# Side-chain substitutions in a minibinder against a winged helix-turn-helix domain

The target was a winged helix-turn-helix domain-containing protein from Bacteroidaceae.

Target sequence: MTLHEAMIEVLKEKKSPMTTKEIAEQLNQNKLYEKKDKSPIKASQIQIRAYNYKHLFVMEGNNISLKSN

Starting binder: HLSEEEKRIQLENLKNKLEFAKKMLEKEGYTELAAKAYEAIRKIERAIRKIDGKPIEPPDESYDEHVKYFSKLSKEEKEDYVEDLIDIVEDLLQ

Backbone model:
Amino acid sequence: MTLHEAMIEVLKEKKSPMTTKEIAEQLNQNKLYEKKDKSPIKASQIQIRAYNYKHLFVMEGNNISLKSN
Amino acid sequence: HLSEEEKRIQLENLKNKLEFAKKMLEKEGYTELAAKAYEAIRKIERAIRKIDGKPIEPPDESYDEHVKYFSKLSKEEKEDYVEDLIDIVEDLLQ
């Protein structure tokens, strides 16, 4: 499972926008995605992934939501 | 499961993003980080060669869009940017 797939799953379960920090904290807790070196996922990595996957995510400041349709 | 064509398109877009990042990192004097980006570019070039050279679509991000975003990042965030792109490349190539 890729990081952006894991982000989608977290956002679907929450059913509302989440901050980059909230998404990182949820992924670090549920281990749906883990970095190769097992280090914690940083909020900056969430922000960067959402920026590079704009067809999947809407960003409003630090808030990320799923792009509808 | 991505098709070979879909993988090729994603690899070309990642290469383009890494080339832009490398250019800015060199300009800012982050030589070690620029070299890391270059190494990832070379890995992508080798992978694309194996897929055969079909015409390449335009990049999904312009240089101006990249500069607007990347210039606002701290040094640590620029490191995270390069590392995240490398993670995507590794996922595509496994």
């Amino acid at each position: 499972m890729t990081l952006h797939e894991a982000m989608i799953e977290v956002l679907k379960e929450k059913k509302s926008p989440m901050t980059t920090k909230e998404i990182a904290e949820q992924l670090n807790q549920n281990k749906l995605y883990e970095k190769k070196d097992k280090s914690p996922i940083k909020a900056s990595q969430i922000q960067i992934r959402a920026y590079n996957y704009k067809h999947l995510f809407v960003m409003e400041g630090n808030n990320i939501s799923l792009k509808s349709n | 499961h991505l098709s070979e064509e879909e993988k090729r398109i994603q690899l070309e877009n990642l290469k383009n993003k890494l080339e832009f990042a490398k250019k800015m990192l060199e300009k800012e004097g982050y030589t070690e980080l620029a070299a890391k980006a270059y190494e990832a570019i070379r890995k992508i070039e080798r992978a694309i060669r194996k897929i055969d050279g079909k015409p390449i679509e335009p990049p999904d991000e312009s240089y101006d869009e990249h500069v607007k975003y990347f210039s606002k990042l701290s040094k640590e965030e620029k490191e995270d940017y390069v590392e995240d792109l490398i993670d995507i490349v590794e996922d595509l190539l496994q």

All structures and changes in binding described here were predicted by computation, and none was measured.

## 1. D91E

Binder D91, in helix 4, only grazed target T2. Judged against the starting design, the D91E mutant's predicted hold on the target was neither firmer nor looser.

The longer glutamate packed against target T2 and Y33, hydrogen-bonded to Y33 and the L3 backbone, and formed a salt bridge with R49. Elsewhere, binder E61 and Y69 lost contacts, which may have offset these gains. The starting design remained the running best.

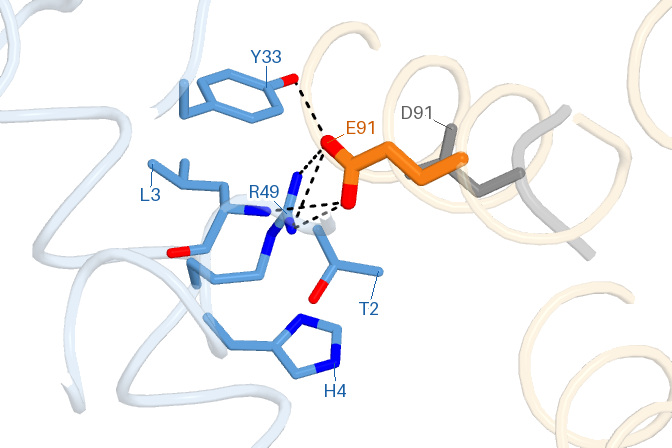
D91E near target T2, L3, Y33 and R49, with the old side chain in gray, the new one in orange and target residues in blue. These views use one predicted model apiece and draw its polar contacts as dashes; the description keeps to bonds found in a majority of the models.

## 2. D84F

Binder D84, in helix 4, hydrogen-bonded to target Q45, packed against Q45 and I48, and formed a salt bridge with R49. With D84F, the binder ranked below the running best in predicted affinity.

The mutant could not be placed reliably on the target and was dropped. Phenylalanine can replace neither the charge nor the hydrogen bonding of a carboxylate, which probably explained the loss.

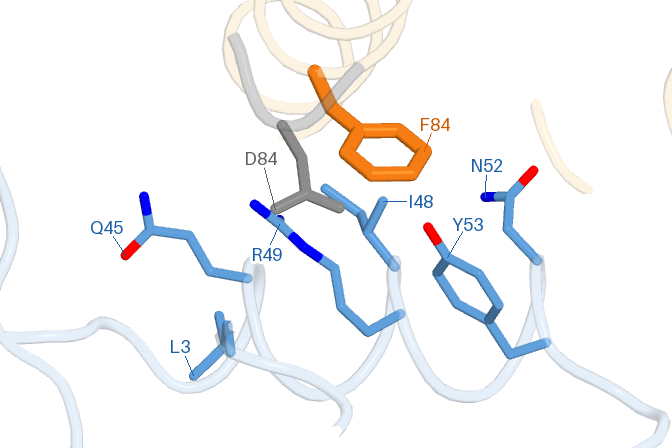
D84F with target Q45, I48, R49 and nearby residues.

## 3. H66N

Binder H66, in helix 3, made marginal contact with target Y51. The models suggested that the H66N mutant may well bind more tightly than the running best.

Asparagine hydrogen-bonded to Y51, its small amide apparently fitting better than the imidazole ring. Binder E65 also gained a salt bridge with target K54, although the hydrogen bonds from binder E61 to target Y51 and binder D87 to target Q45 disappeared. H66N was carried forward.

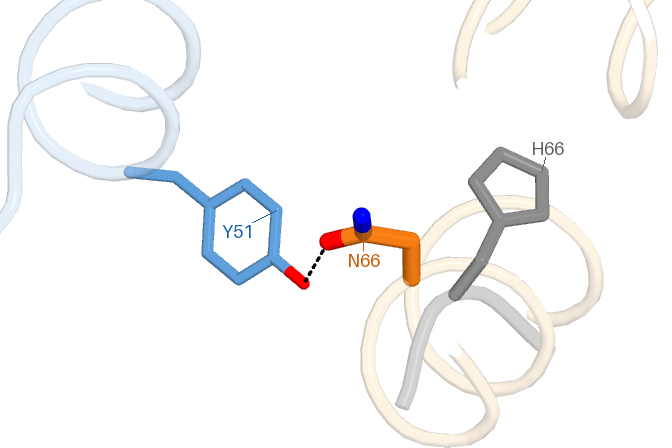
H66N beside target Y51.

## 4. N66F+E77R

Binder N66 hydrogen-bonded to target Y51, while binder E77, in helix 4, only brushed target I48. The N66F+E77R mutant showed a large loss in predicted affinity.

No dependable binding arrangement emerged. Phenylalanine removed the hydrogen-bonding amide, and arginine added positive charge near a target surface bearing K42 and R49. Either could have been responsible, and neither was kept.

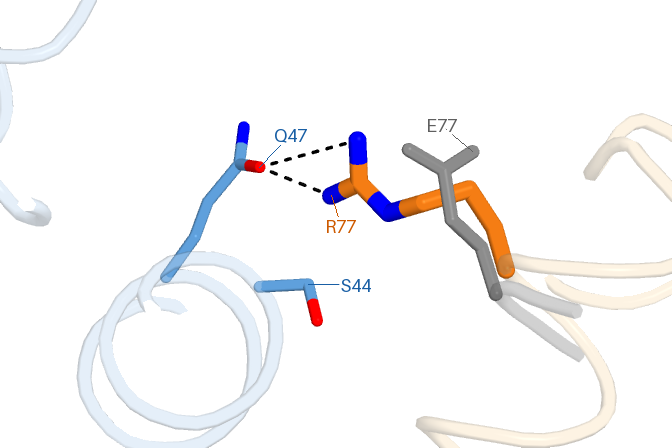
E77R near target S44 and Q47.

## 5. E65R

Binder E65, in helix 3, made a backbone hydrogen bond with target Y51 and a salt bridge with K54. E65R seemed to diminish the modelled affinity.

Arginine lost both interactions and hardly reached Y51. Reversing the charge likely turned attraction to K54 into repulsion, so E65 stayed.

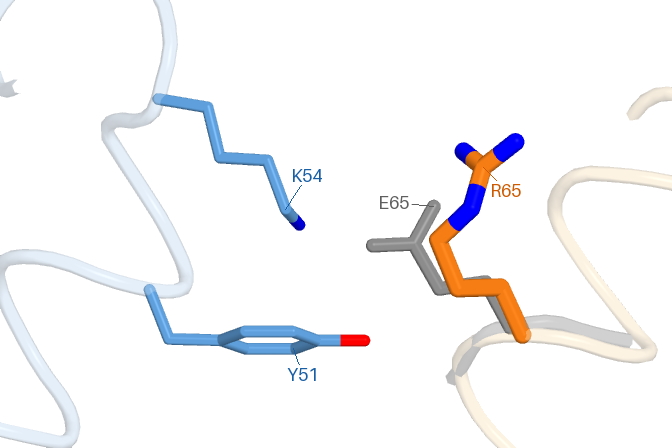
E65R with target Y51 and K54.

## 6. F20M+Y69F

Binder F20, in helix 1, had no consistent contact with the target. Binder Y69, in helix 3, hydrogen-bonded to target Q47 and packed against Q47 and Y51. Against the running best, the F20M+Y69F mutant's predicted hold was firmer.

M20 made no lasting contact either, but F69 packed against target Q47, I48 and Y51. Binder E65 and N66 gained contacts with Y51, while binder D84 lost its hydrogen bond to target Q45. Removing the hydroxyl may have let the ring settle against nonpolar I48, though this mutant could not separate the two substitutions. Both were carried forward.

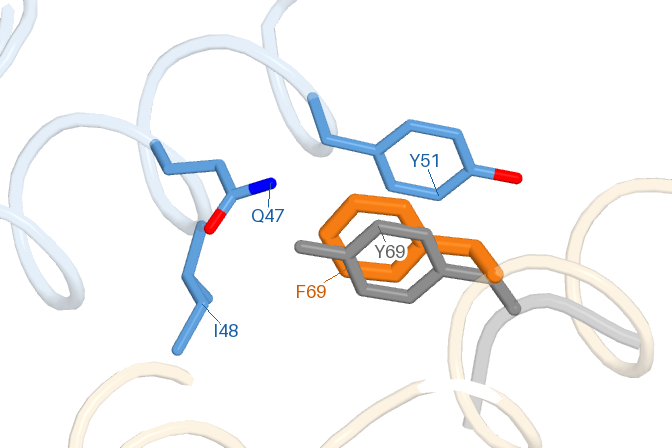
Y69F with target Q47, I48 and Y51.

## 7. L85W

Binder L85, in helix 4, lay in light contact with target N52. With L85W, the binder was predicted to rank far below the running best.

Its position on the target became uncertain. The leucine's slight contact did not explain so large an effect, but the bulky indole may have crowded the interface or the binder's own helices. L85 was retained.

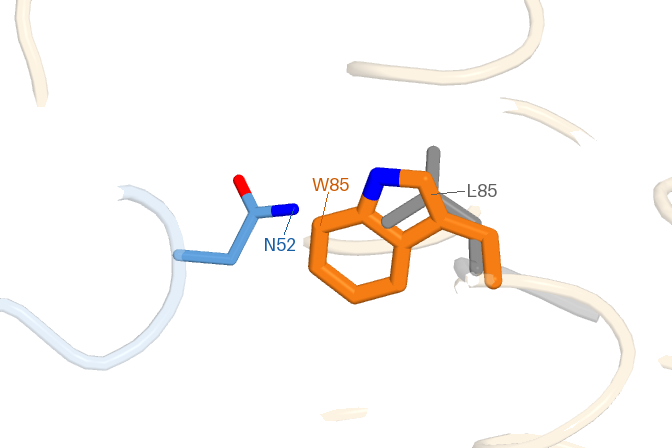
L85W beside target N52.

## 8. Y81R

Binder Y81, in helix 4, packed against target I48. Taken alone, Y81R was expected to make the binder bind much less tightly than the running best.

The prediction yielded no convincing complex. A flexible, charged side chain was probably a poor replacement for an aromatic ring covering isoleucine, and Y81 stayed.

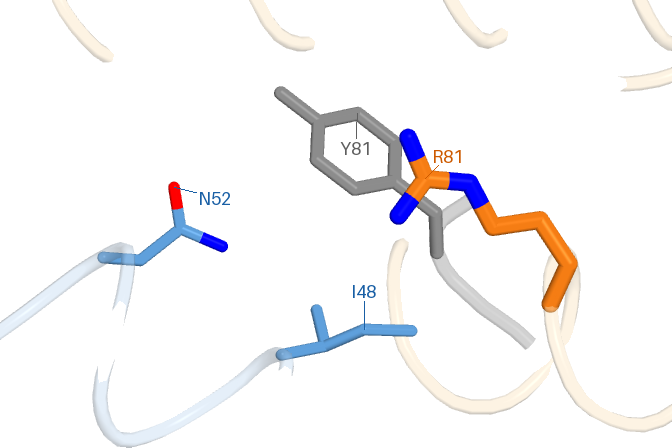
Y81R with target I48 and N52.

## 9. N66A

Binder N66 now hydrogen-bonded to target Y51 through both side-chain and backbone interactions. The N66A mutant suffered a large loss in computed affinity.

It had no well-defined placement and was discarded. Alanine has no polar side chain to offer Y51. Together with the H66N result, this suggested that the position needed a well-fitted hydrogen-bonding group, and that smallness alone was not enough.

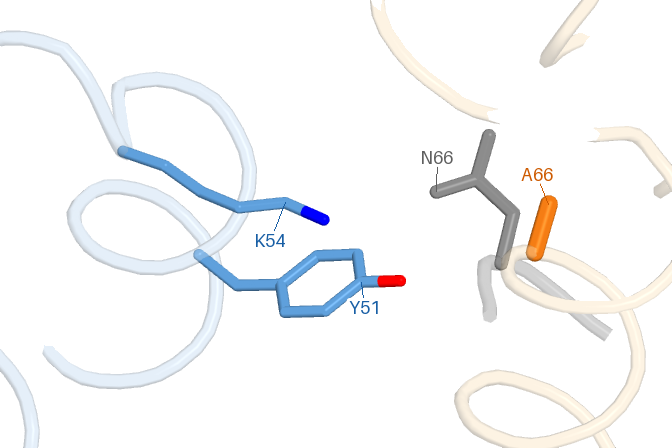
N66A near target Y51 and K54.

## 10. F69W+D84W

Binder F69 packed against target Q47, I48 and Y51. Binder D84 packed against target I48 and R49 and formed a salt bridge with R49. F69W+D84W seemed to diminish predicted affinity sharply.

No trustworthy complex was obtained, and both substitutions were dropped. Losing the acid at 84 echoed D84F, but tryptophan might also have been too large at 69, so the blame could not be divided.

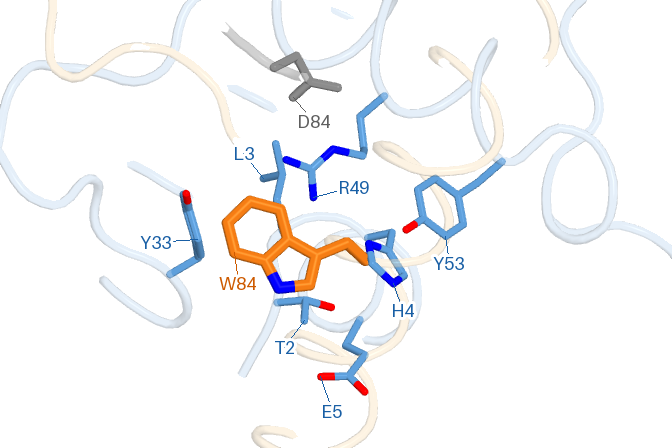
D84W, with the mutant laid onto the earlier design's pose, shown with target L3, R49, Y53 and nearby residues.

## 11. D91N

Binder D91 still only skimmed target T2. Compared with the running best, the D91N mutant's modelled hold was essentially unchanged.

Asparagine made the same faint contact, while binder D87 gained a hydrogen bond to target Y33 and a salt bridge with R49. A short side chain at 91 apparently contributed little, whether charged or neutral. The substitution was not kept.

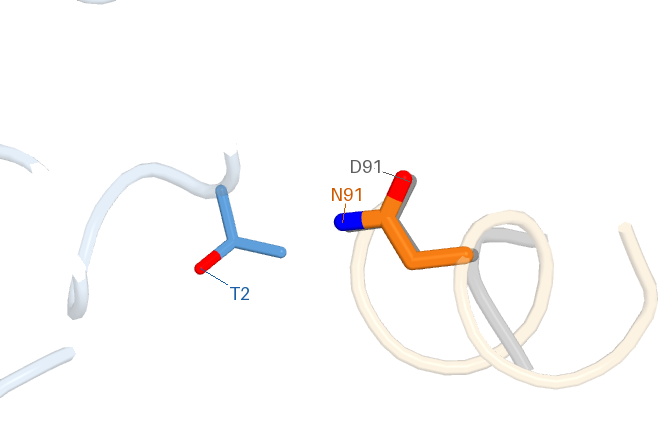
D91N beside target T2.

## 12. L73F

Binder L73, in the loop between helices 3 and 4, made no persistent contact with the target. With L73F, the binder ranked above the running best in predicted binding.

Phenylalanine reached target I48, joining binder F69 and Y81 around it and probably burying more nonpolar surface. Binder K17 gained packing against target N52. Binder D84 recovered its contacts with target Q45 but no longer packed against R49. L73F was carried forward.

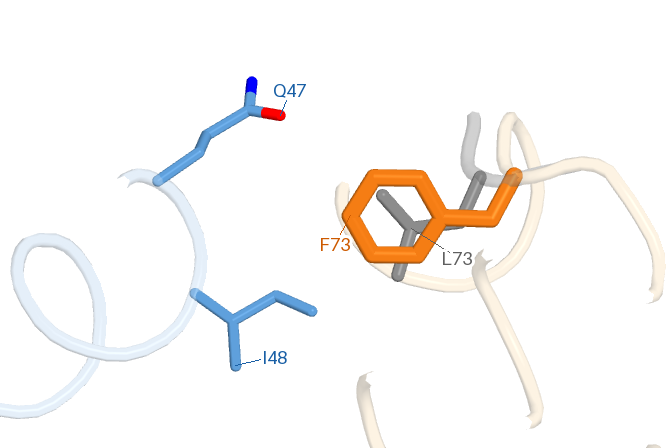
L73F with target Q47 and I48.

## 13. E61K+E90D

Binder E61, in a loop, no longer touched the target consistently, and binder E90, in helix 4, formed a salt bridge with target K36. By prediction, the E61K+E90D mutant may well bind less tightly than the running best.

K61 also lacked a stable contact, and D90 kept the salt bridge, so the contacts did not explain the decline. Neither substitution was adopted.

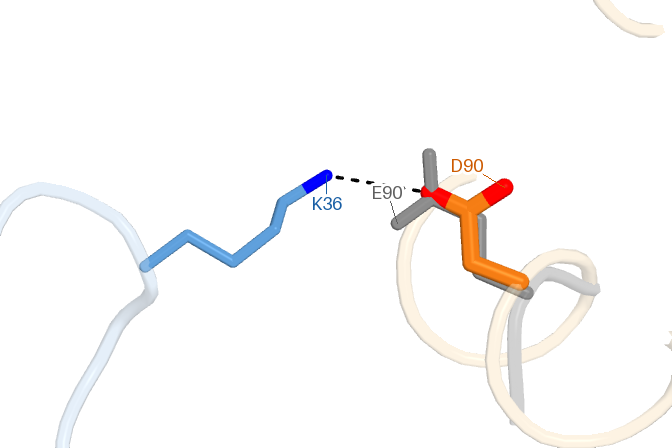
E90D beside target K36.

## 14. F69Y

Binder F69 lay against target Q47, I48 and Y51, and this substitution restored its original hydroxyl. The F69Y mutant showed a large drop in predicted affinity.

Tyrosine packed only against Y51. Binder F73 lost contact with target I48, and binder N66 lost its backbone hydrogen bond with Y51. The hydroxyl seemed to disrupt the nonpolar cluster around I48. This isolated the value of phenylalanine at 69, at least with F73 present, and F69 stayed.

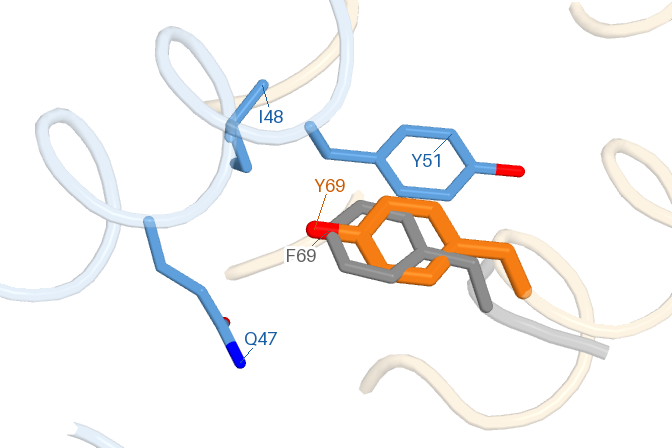
F69Y with target Q47, I48 and Y51.

## 15. Y81E

Binder Y81 still rested against target I48. Y81E seemed to reduce the computed affinity severely.

The mutant found no reliable position on the target and was set aside. Since both positive and negative replacements had fared badly, the likely cause was the loss of the ring's packing, whatever the sign of the charge.

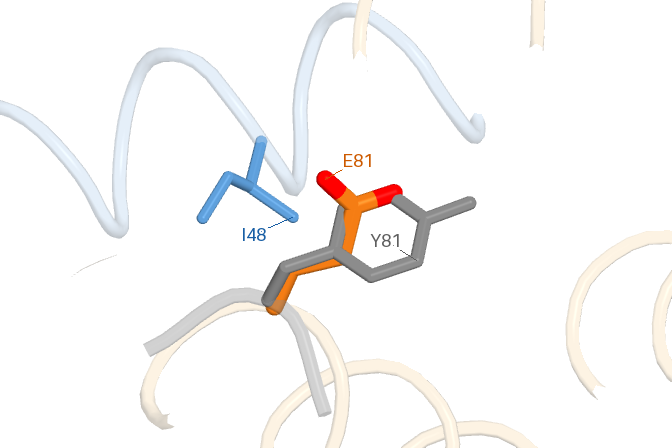
Y81E beside target I48.

## 16. D84E+D91E

Binder D84 hydrogen-bonded to target Q45, packed against Q45 and I48, and formed a salt bridge with R49. Binder D91 now packed against target T2. Judged against the running best, the D84E+D91E mutant's predicted hold was firmer.

E84 kept the hydrogen bond, the I48 packing and the salt bridge. E91 stayed against T2 and also formed a salt bridge with R49. Binder Q10 gained a hydrogen bond and packing with target Y53, and binder I88 gained packing with N52. The longer acids may have reached around R49 more comfortably. D91E alone had made no difference in the starting design and D84E was never tested alone, so the credit belonged to the pair. Both were kept.

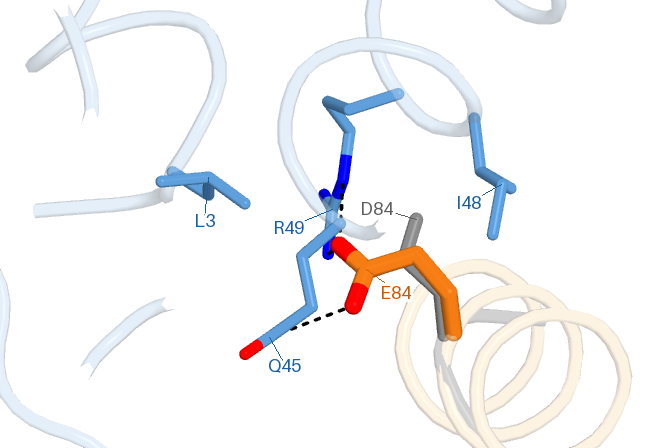
D84E with target L3, Q45, I48 and R49.

## What the target wanted from a binder

The best design overall carried F20M+H66N+Y69F+L73F+D84E+D91E. It was predicted to bind far better than the starting design, with a confidently modelled interface.

Final binder: HLSEEEKRIQLENLKNKLEMAKKMLEKEGYTELAAKAYEAIRKIERAIRKIDGKPIEPPDESYDENVKFFSKFSKEEKEDYVEELIDIVEELLQ

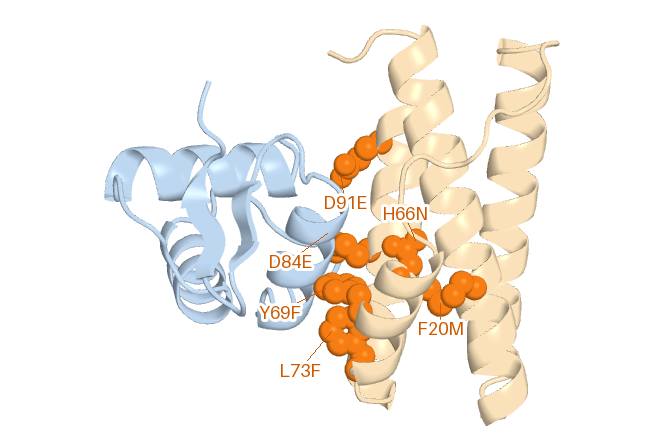
The whole final complex, with the target in pale blue, the binder in pale orange and side chains that differ from the start as orange spheres.

The predictions favored aromatic rings around target I48, supplied by binder F69, F73 and Y81, with phenylalanine preferred to tyrosine at 69. Beside that cluster, target Y51 was best served by a small hydrogen-bonding amide at binder 66, with glutamate retained at 65.

They also favored acids facing the target's basic residues: binder E84 and E91 at target R49, with E84 also hydrogen-bonding to Q45. Binder E76 and D80 paired with target K42, and binder Q10, K17 and I88 covered target N52 and Y53, although these five positions were never varied.

The predictions argued against a charged residue at binder 81, arginine at 65, alanine at 66, an aromatic ring in place of the acid at 84, and tryptophan at 85. Added bulk was favored where it reached nonpolar target surface, as at 73, but not where it displaced a working polar interaction.